Student: The target is a DsrE family protein from Bacteroidota. Its sequence: MKYLTLLLFLISSELLAQERQNPIISPYGGIYDIPEAAVKADPNIDYKIVIDIVTENENPEEFNWSLNNVARLLNLHVVSGADPKKINVVLAIHGGATYAIAKDSIYKKKYGVNNPNNQLIKALKDAGVLLTVCGQSLISRKISVDEVNENVEIATSMLTTVTTCQLKGYAYLKF

The starting minibinder, 78 residues long: SLSLAEKDRLAARLIRQIAEAARRGEPADPEVVRRLRQLEREFEAADYPGDTANVARHILKAVDRGDDDRIIFLAGFL

Computed backbone of the complex, before any changes:
Amino acid sequence: MKYLTLLLFLISSELLAQERQNPIISPYGGIYDIPEAAVKADPNIDYKIVIDIVTENENPEEFNWSLNNVARLLNLHVVSGADPKKINVVLAIHGGATYAIAKDSIYKKKYGVNNPNNQLIKALKDAGVLLTVCGQSLISRKISVDEVNENVEIATSMLTTVTTCQLKGYAYLKF
Amino acid sequence: SLSLAEKDRLAARLIRQIAEAARRGEPADPEVVRRLRQLEREFEAADYPGDTANVARHILKAVDRGDDDRIIFLAGFL
Repeated sequence: MKYLTLLLFLISSELLAQERQNPIISPYGGIYDIPEAAVKADPNIDYKIVIDIVTENENPEEFNWSLNNVARLLNLHVVSGADPKKINVVLAIHGGATYAIAKDSIYKKKYGVNNPNNQLIKALKDAGVLLTVCGQSLISRKISVDEVNENVEIATSMLTTVTTCQLKGYAYLKF
Repeated sequence: SLSLAEKDRLAARLIRQIAEAARRGEPADPEVVRRLRQLEREFEAADYPGDTANVARHILKAVDRGDDDRIIFLAGFL
């Protein structure tokens, strides 16, 4: 009884001490490996993924958690066995999420603070993510192309980005 | 001394403990909260850009307000 209780306590303590990892993008999107997983990513699949990102920051001082979740997606696929050279992610940023990729001048005008997402956007770009913003969303928000983060490409629209990717065989996710 | 990466992992463990207490409707352990505040100050002093640092800053505000739903929501990103 005493040793069984101690053993259960030690096992629980080790599980609580499991480390977050960032196998491909750091220090963003930390995740845990699941060594017991029977359903894993496949190193032979070319992971072509277009991600619809529309949600505005709930708190403008926090990260855009949809953008942060892209970092988690990259790290999850790699830890699960996907080949990092075969992961091709395109972001279709539009709607209220458009402000998350605006320069500090626009972000501060809208929210009263500098854009907290700038380093995350750079890290995603450097990890090979193609970040795009809907040009229609820029027009409707009166954001000029010069006021968009330099790591983000201007697209005609989110709609054309998504359909073009899907017709090229991209899986679709919405964050 | 701990590296920023080691501090990041420690902070994530402390945040998980705070969220577990919030899910039970219980107050977080004061020592866990104290240690997380210390780490958050160290992240800020170092200009550490990791998402754990951003979560730590805002979870501590939620702890101060007793906002368990916000604690659970923010912890879900780590």

What is the site like?

Tutor: It is mostly loops, with target R20, exposed backbone from P27 to G30, aromatic F63 and W65, and an acidic patch of E58, E61 and E62. All structures and effects here come from computation, not experiment. Each mutant is compared with its parent, the best design so far.

Student: Does Y48M with R70E raise, lower or preserve binding?

Tutor: It lowers predicted binding sharply. In the parent, binder Y48 rests on target P27, and binder R70 forms salt bridges with target E58 and E62. The mutant has no reliable pose, but a glutamate would plausibly repel those acids.

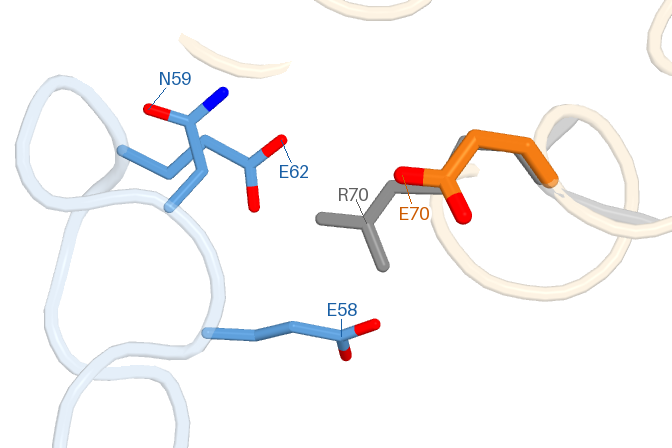
Binder R70E on the parent's pose, old side chain gray and new orange, with target E58, N59 and E62 in blue. Here and below, any dashes link polar atoms that lie close in one sampled model; the text goes by what most predictions agree on, which may be fewer bonds.

Student: Might D8Q with G50L make a weaker binder?

Tutor: Yes, far weaker in the prediction, with no dependable placement. Binder D8 gives up the charge that pairs with target R20, and leucine may crowd the spot where binder G50 grazes target P27, Y28 and F63.

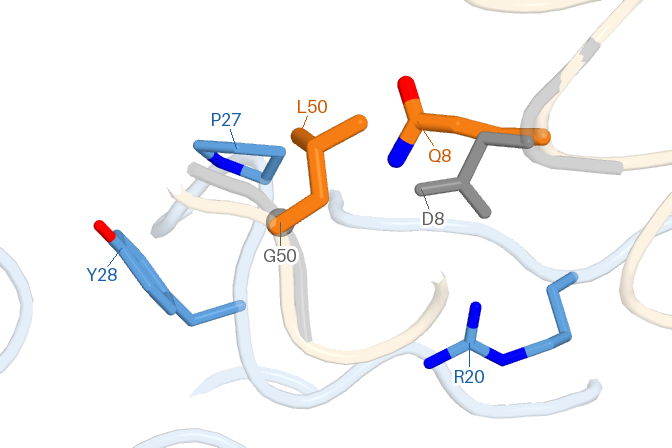
Binder G50L and D8Q on the parent's pose, with target R20, P27 and Y28.

Student: Does D8S with R70Q help or hurt?

Tutor: It hurts predicted binding badly and leaves the pose uncertain. Neutral side chains cannot keep the parent's salt bridges to target R20, E58 and E62, a likely cost.

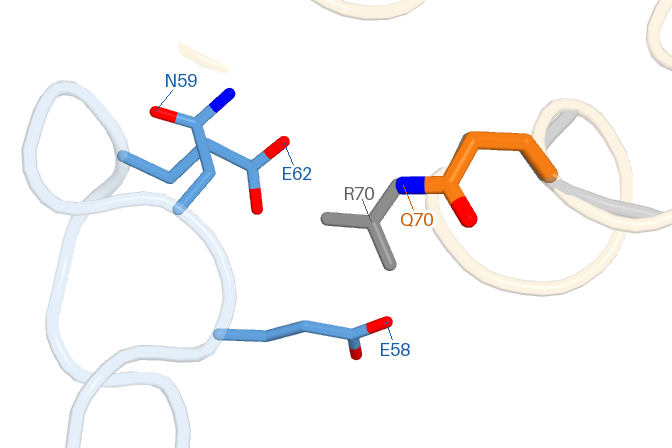
Binder R70Q on the parent's pose, with target E58, N59 and E62.

Student: Is K61R with L74A likely to hurt the interaction?

Tutor: Yes, a large loss is predicted, without a settled pose. Arginine keeps the charge that binder K61 offers target E61, while alanine shortens a side chain lying against target W65. Lost packing is a possible cause.

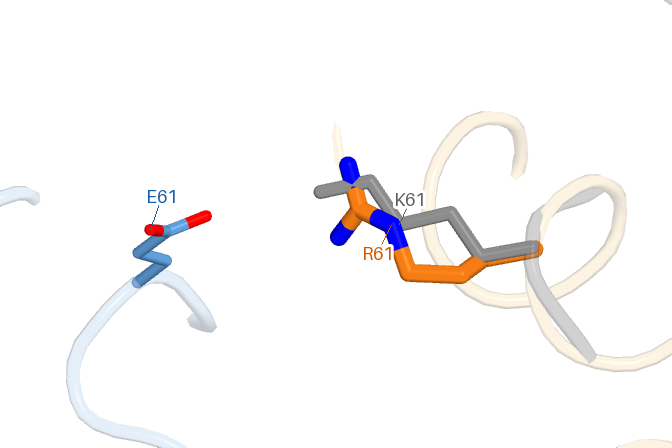
Binder K61R on the parent's pose, with target E61.

Student: Does P49I with R70H weaken binding?

Tutor: Yes, greatly, as modelled, and no convincing complex emerges. Binder P49 had rested against target P27. Each mutant replacing binder R70 has fared badly, suggesting its charge matters, though each carries another edit too.

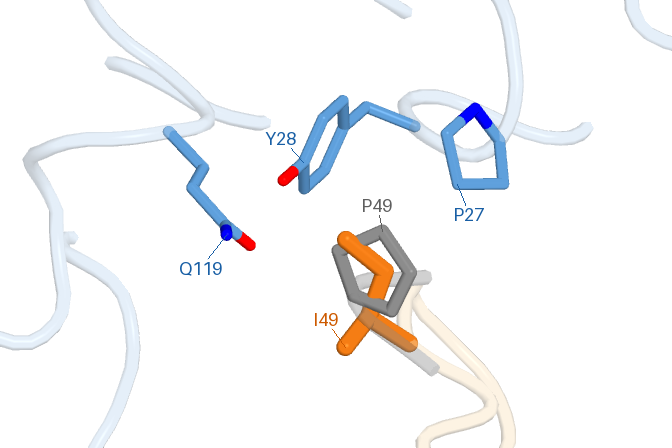
Binder P49I with target P27, Y28 and Q119.

Student: Which binds more tightly, V55A with H58I or the parent?

Tutor: The parent, by a wide predicted margin. Its V55 touches target W65, and its H58 lies along target E61 and E62. Both fits may suffer, though the mutant cannot be placed reliably.

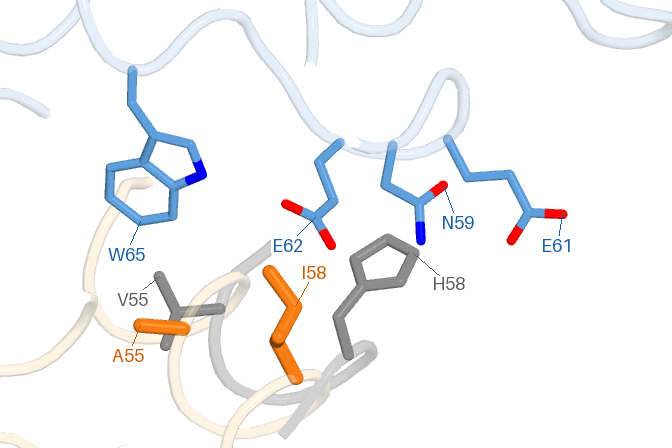
Binder H58I and V55A with target N59, E61, E62 and W65.

Student: Does F77K raise, lower or preserve binding?

Tutor: It raises predicted binding, so this becomes the parent. Lysine lies against target W65 as phenylalanine did, and binder D51 gains a hydrogen bond to the target's G30 backbone. Some contacts go, including binder R70's bridge to target E58. Extra positive charge near the acidic patch may explain the gain.

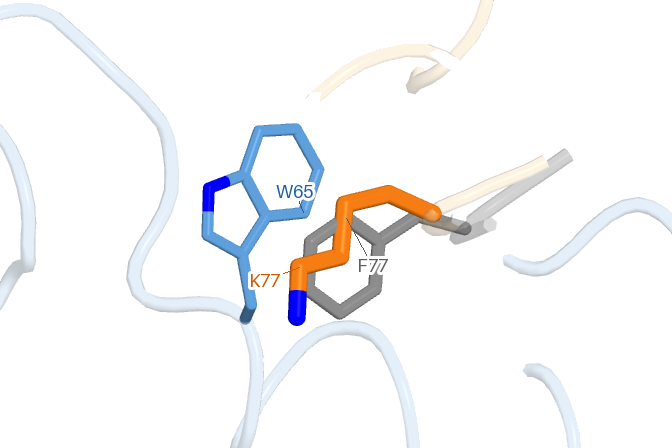
Binder F77K with target W65.

Student: Might H58F with F73K make a weaker binder?

Tutor: Stronger, in fact, by prediction, and both edits carry forward. Binder F58 loses histidine's hydrogen bond to the target backbone but still covers target E61 and E62. Binder K73 trades packing against target E58 and W65 for a salt bridge with that glutamate. Either edit could be responsible.

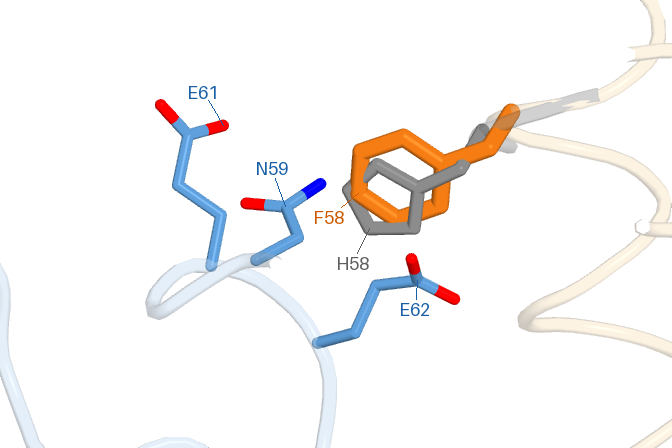
Binder H58F with target N59, E61 and E62.

Student: Does D8Q with Y48F help or hurt?

Tutor: It hurts computed binding severely. Binder Q8 settles against target P27, which the aspartate only brushed, and binder F48 reaches beyond target P27 to Y28, Q119, K122 and A123. These added contacts don't explain the loss.

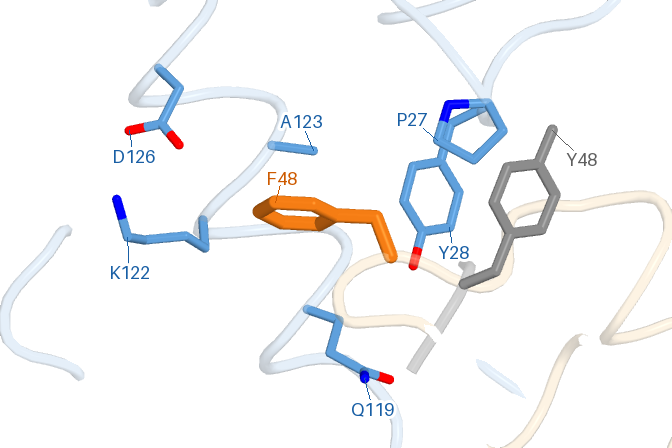
Binder Y48F, with the parent laid onto the mutant's pose, beside target P27, Y28, Q119, K122, A123 and D126.

Student: Is D8P with F58L likely to hurt?

Tutor: Yes, a steep drop is predicted, with no trustworthy pose. Proline may disrupt the binder's first helix, and leucine lacks the flat ring that covered target E61 and E62.

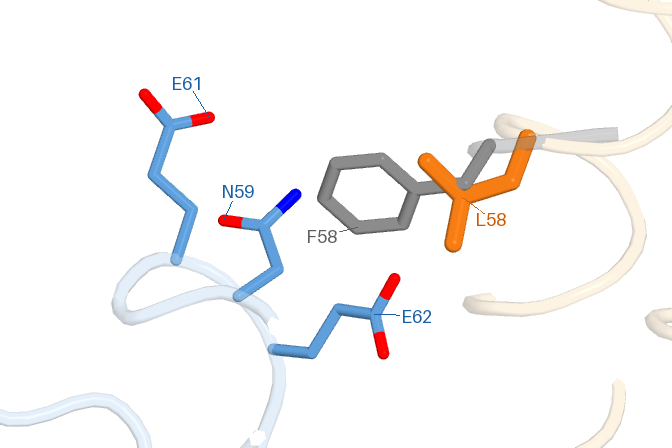
Binder F58L with target N59, E61 and E62.

Student: Does R57N with F58W weaken binding?

Tutor: Yes, it is expected to be much weaker, and its placement is unclear. Binder R57 only skims target E61, but its charge may still count, and tryptophan may be too bulky against target E61 and E62.

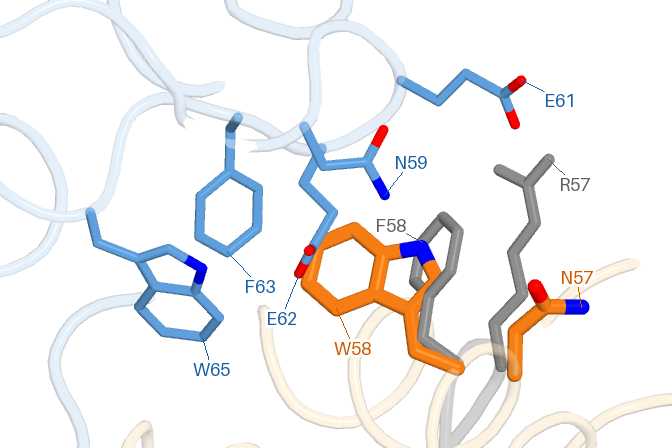
Binder F58W and R57N on the parent's pose, with target N59, E61, E62, F63 and W65.

Student: Which binds more tightly, D47P with D51P or the parent?

Tutor: The parent, by far, in the prediction. Binder D47 hardly meets target Q119, but binder D51 pairs with target R20 and hydrogen-bonds to the backbone of target G29 and G30. Proline can do neither, which may be why no clear pose appears.

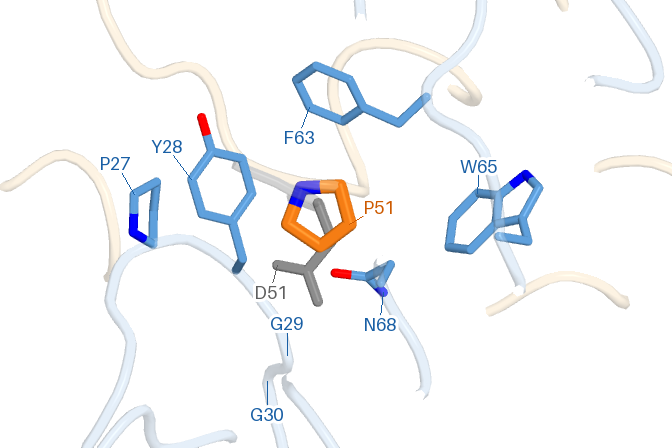
Binder D51P with target P27 through G30, F63, W65 and N68.

Student: Does D51E with L78Y raise, lower or preserve binding?

Tutor: It lowers predicted binding. Binder E51 keeps the links to target R20, G29 and G30, and tyrosine rests on target R20 as leucine did. However, binder N54 loses its hydrogen bond to target E62, and binder P49 leaves target Y28. Perhaps the longer acid shifts its neighbors.

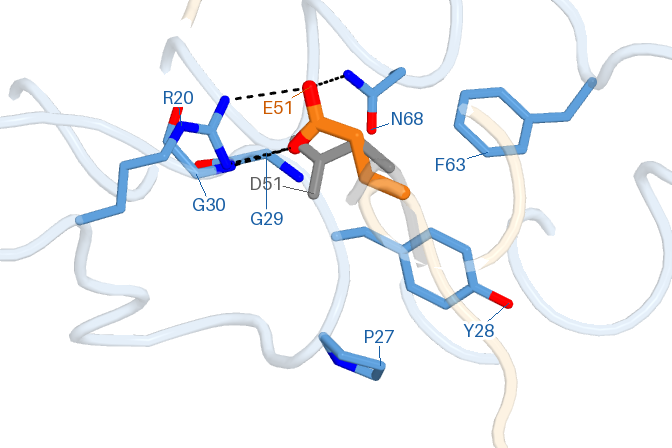
Binder D51E with target R20, P27 through G30, F63 and N68.

Student: Might P49N with D51Q make a weaker binder?

Tutor: Yes, much weaker as computed, with the pose unresolved. Glutamine lacks the charge that pairs with target R20, and asparagine replaces a rigid ring nestled against target P27, Y28 and Q119.

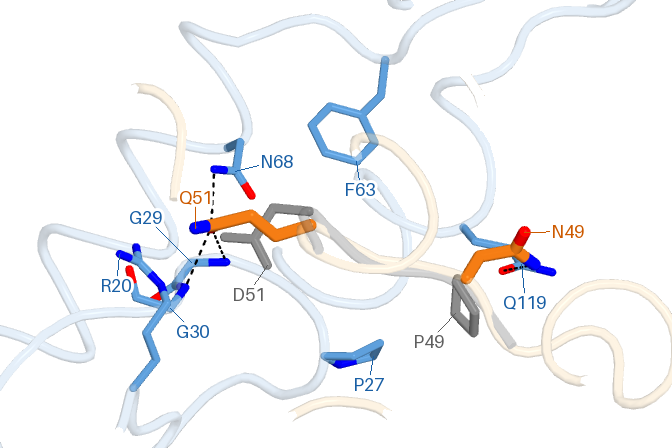
Binder D51Q and P49N with target R20, P27, G29, G30, F63, N68 and Q119.

Student: Does F58A with L78Y help or hurt?

Tutor: It hurts modelled binding greatly. Binder Y78 adds a hydrogen bond to target R20, but binder A58 scarcely reaches target E62, where the ring covered both that residue and target E61. The lost packing probably outweighs the new bond.

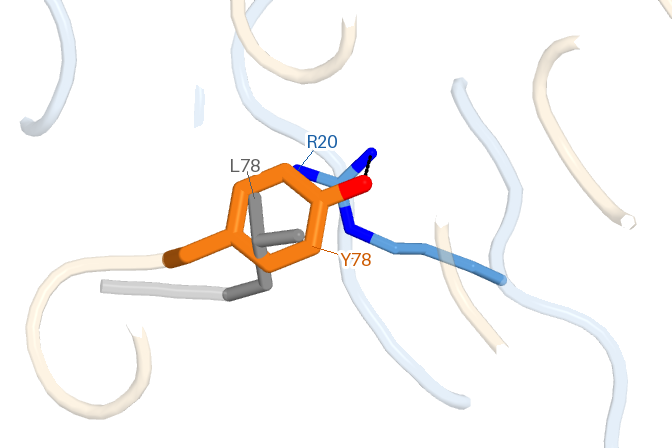
Binder L78Y with target R20.

Student: Is D47N with N54M likely to hurt?

Tutor: No, it is predicted to help, and this becomes the parent. Binder N54 hydrogen-bonded to target E62 and touched target F63; methionine lies against both and reaches target W65. Binder N47 makes no lasting contact, so hydrophobic packing is the likelier cause, though removing a negative charge could contribute.

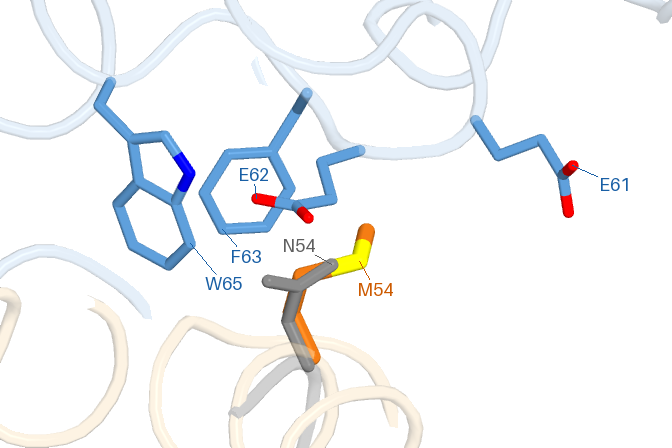
Binder N54M with target E61, E62, F63 and W65.

Student: Does R9V with A12E weaken binding?

Tutor: No, predicted binding is about the same, and the parent stays. Binder V9 still touches target E19 but loses the salt bridge, while binder E12 leans on target R20 and hydrogen-bonds to target Y32. The changes may cancel.

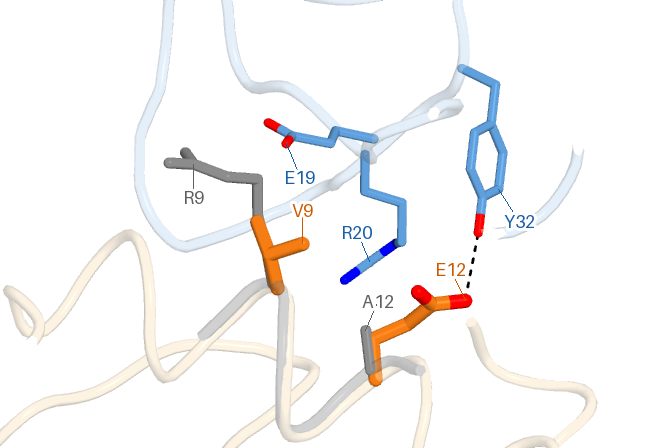
Binder R9V and A12E with target E19, R20 and Y32.

Student: Which binds more tightly, G50L or the parent?

Tutor: The parent, by a large computed margin. Leucine presses on target P27, which glycine only grazed, and neighboring binder D51 loses its hydrogen bonds to target N68 and the target's P27 backbone. This edit acts alone, and its bulk seems to displace that anchor.

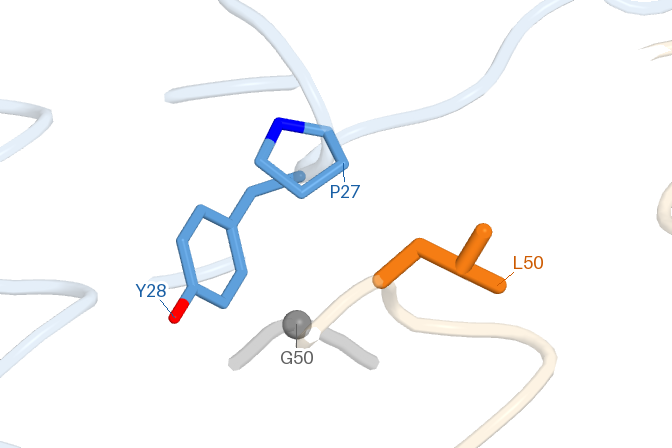
Binder G50L with target P27 and Y28.

Student: Which design comes out best overall?

Tutor: The one carrying D47N, N54M, H58F, F73K and F77K, predicted to bind far better than the start, with a confidently modelled interface. Its sequence: SLSLAEKDRLAARLIRQIAEAARRGEPADPEVVRRLRQLEREFEAANYPGDTAMVARFILKAVDRGDDDRIIKLAGKL

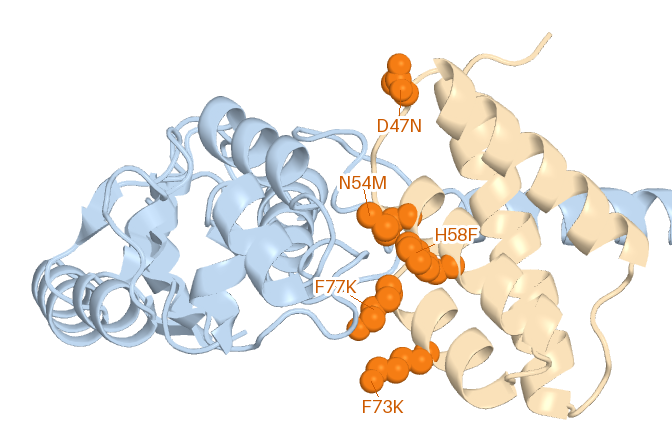
The final complex, target pale blue and binder pale orange, with side chains that differ from the start as orange spheres.

Student: What does this target want from a binder?

Tutor: The predictions favor an aspartate at binder position 51, pairing with target R20 and bonding to the target's G29, G30 and N68, with glycine beside it at 50. Binder D8 also pairs with target R20, while binder Y48 and P49 rest on target P27.

They favor hydrophobic packing across target E61, E62, F63 and W65, supplied by binder M54, V55 and F58. Around it, positive binder R57, R70, K73 and K77 meet the acidic patch.

They disfavor bulk at binder position 50, replacing the aspartate at 51, losing the charge at 8 or 70, and an aliphatic or oversized residue at 58. Only F77K and G50L appear as single edits, so the other preferences are inferred from pairs and contacts.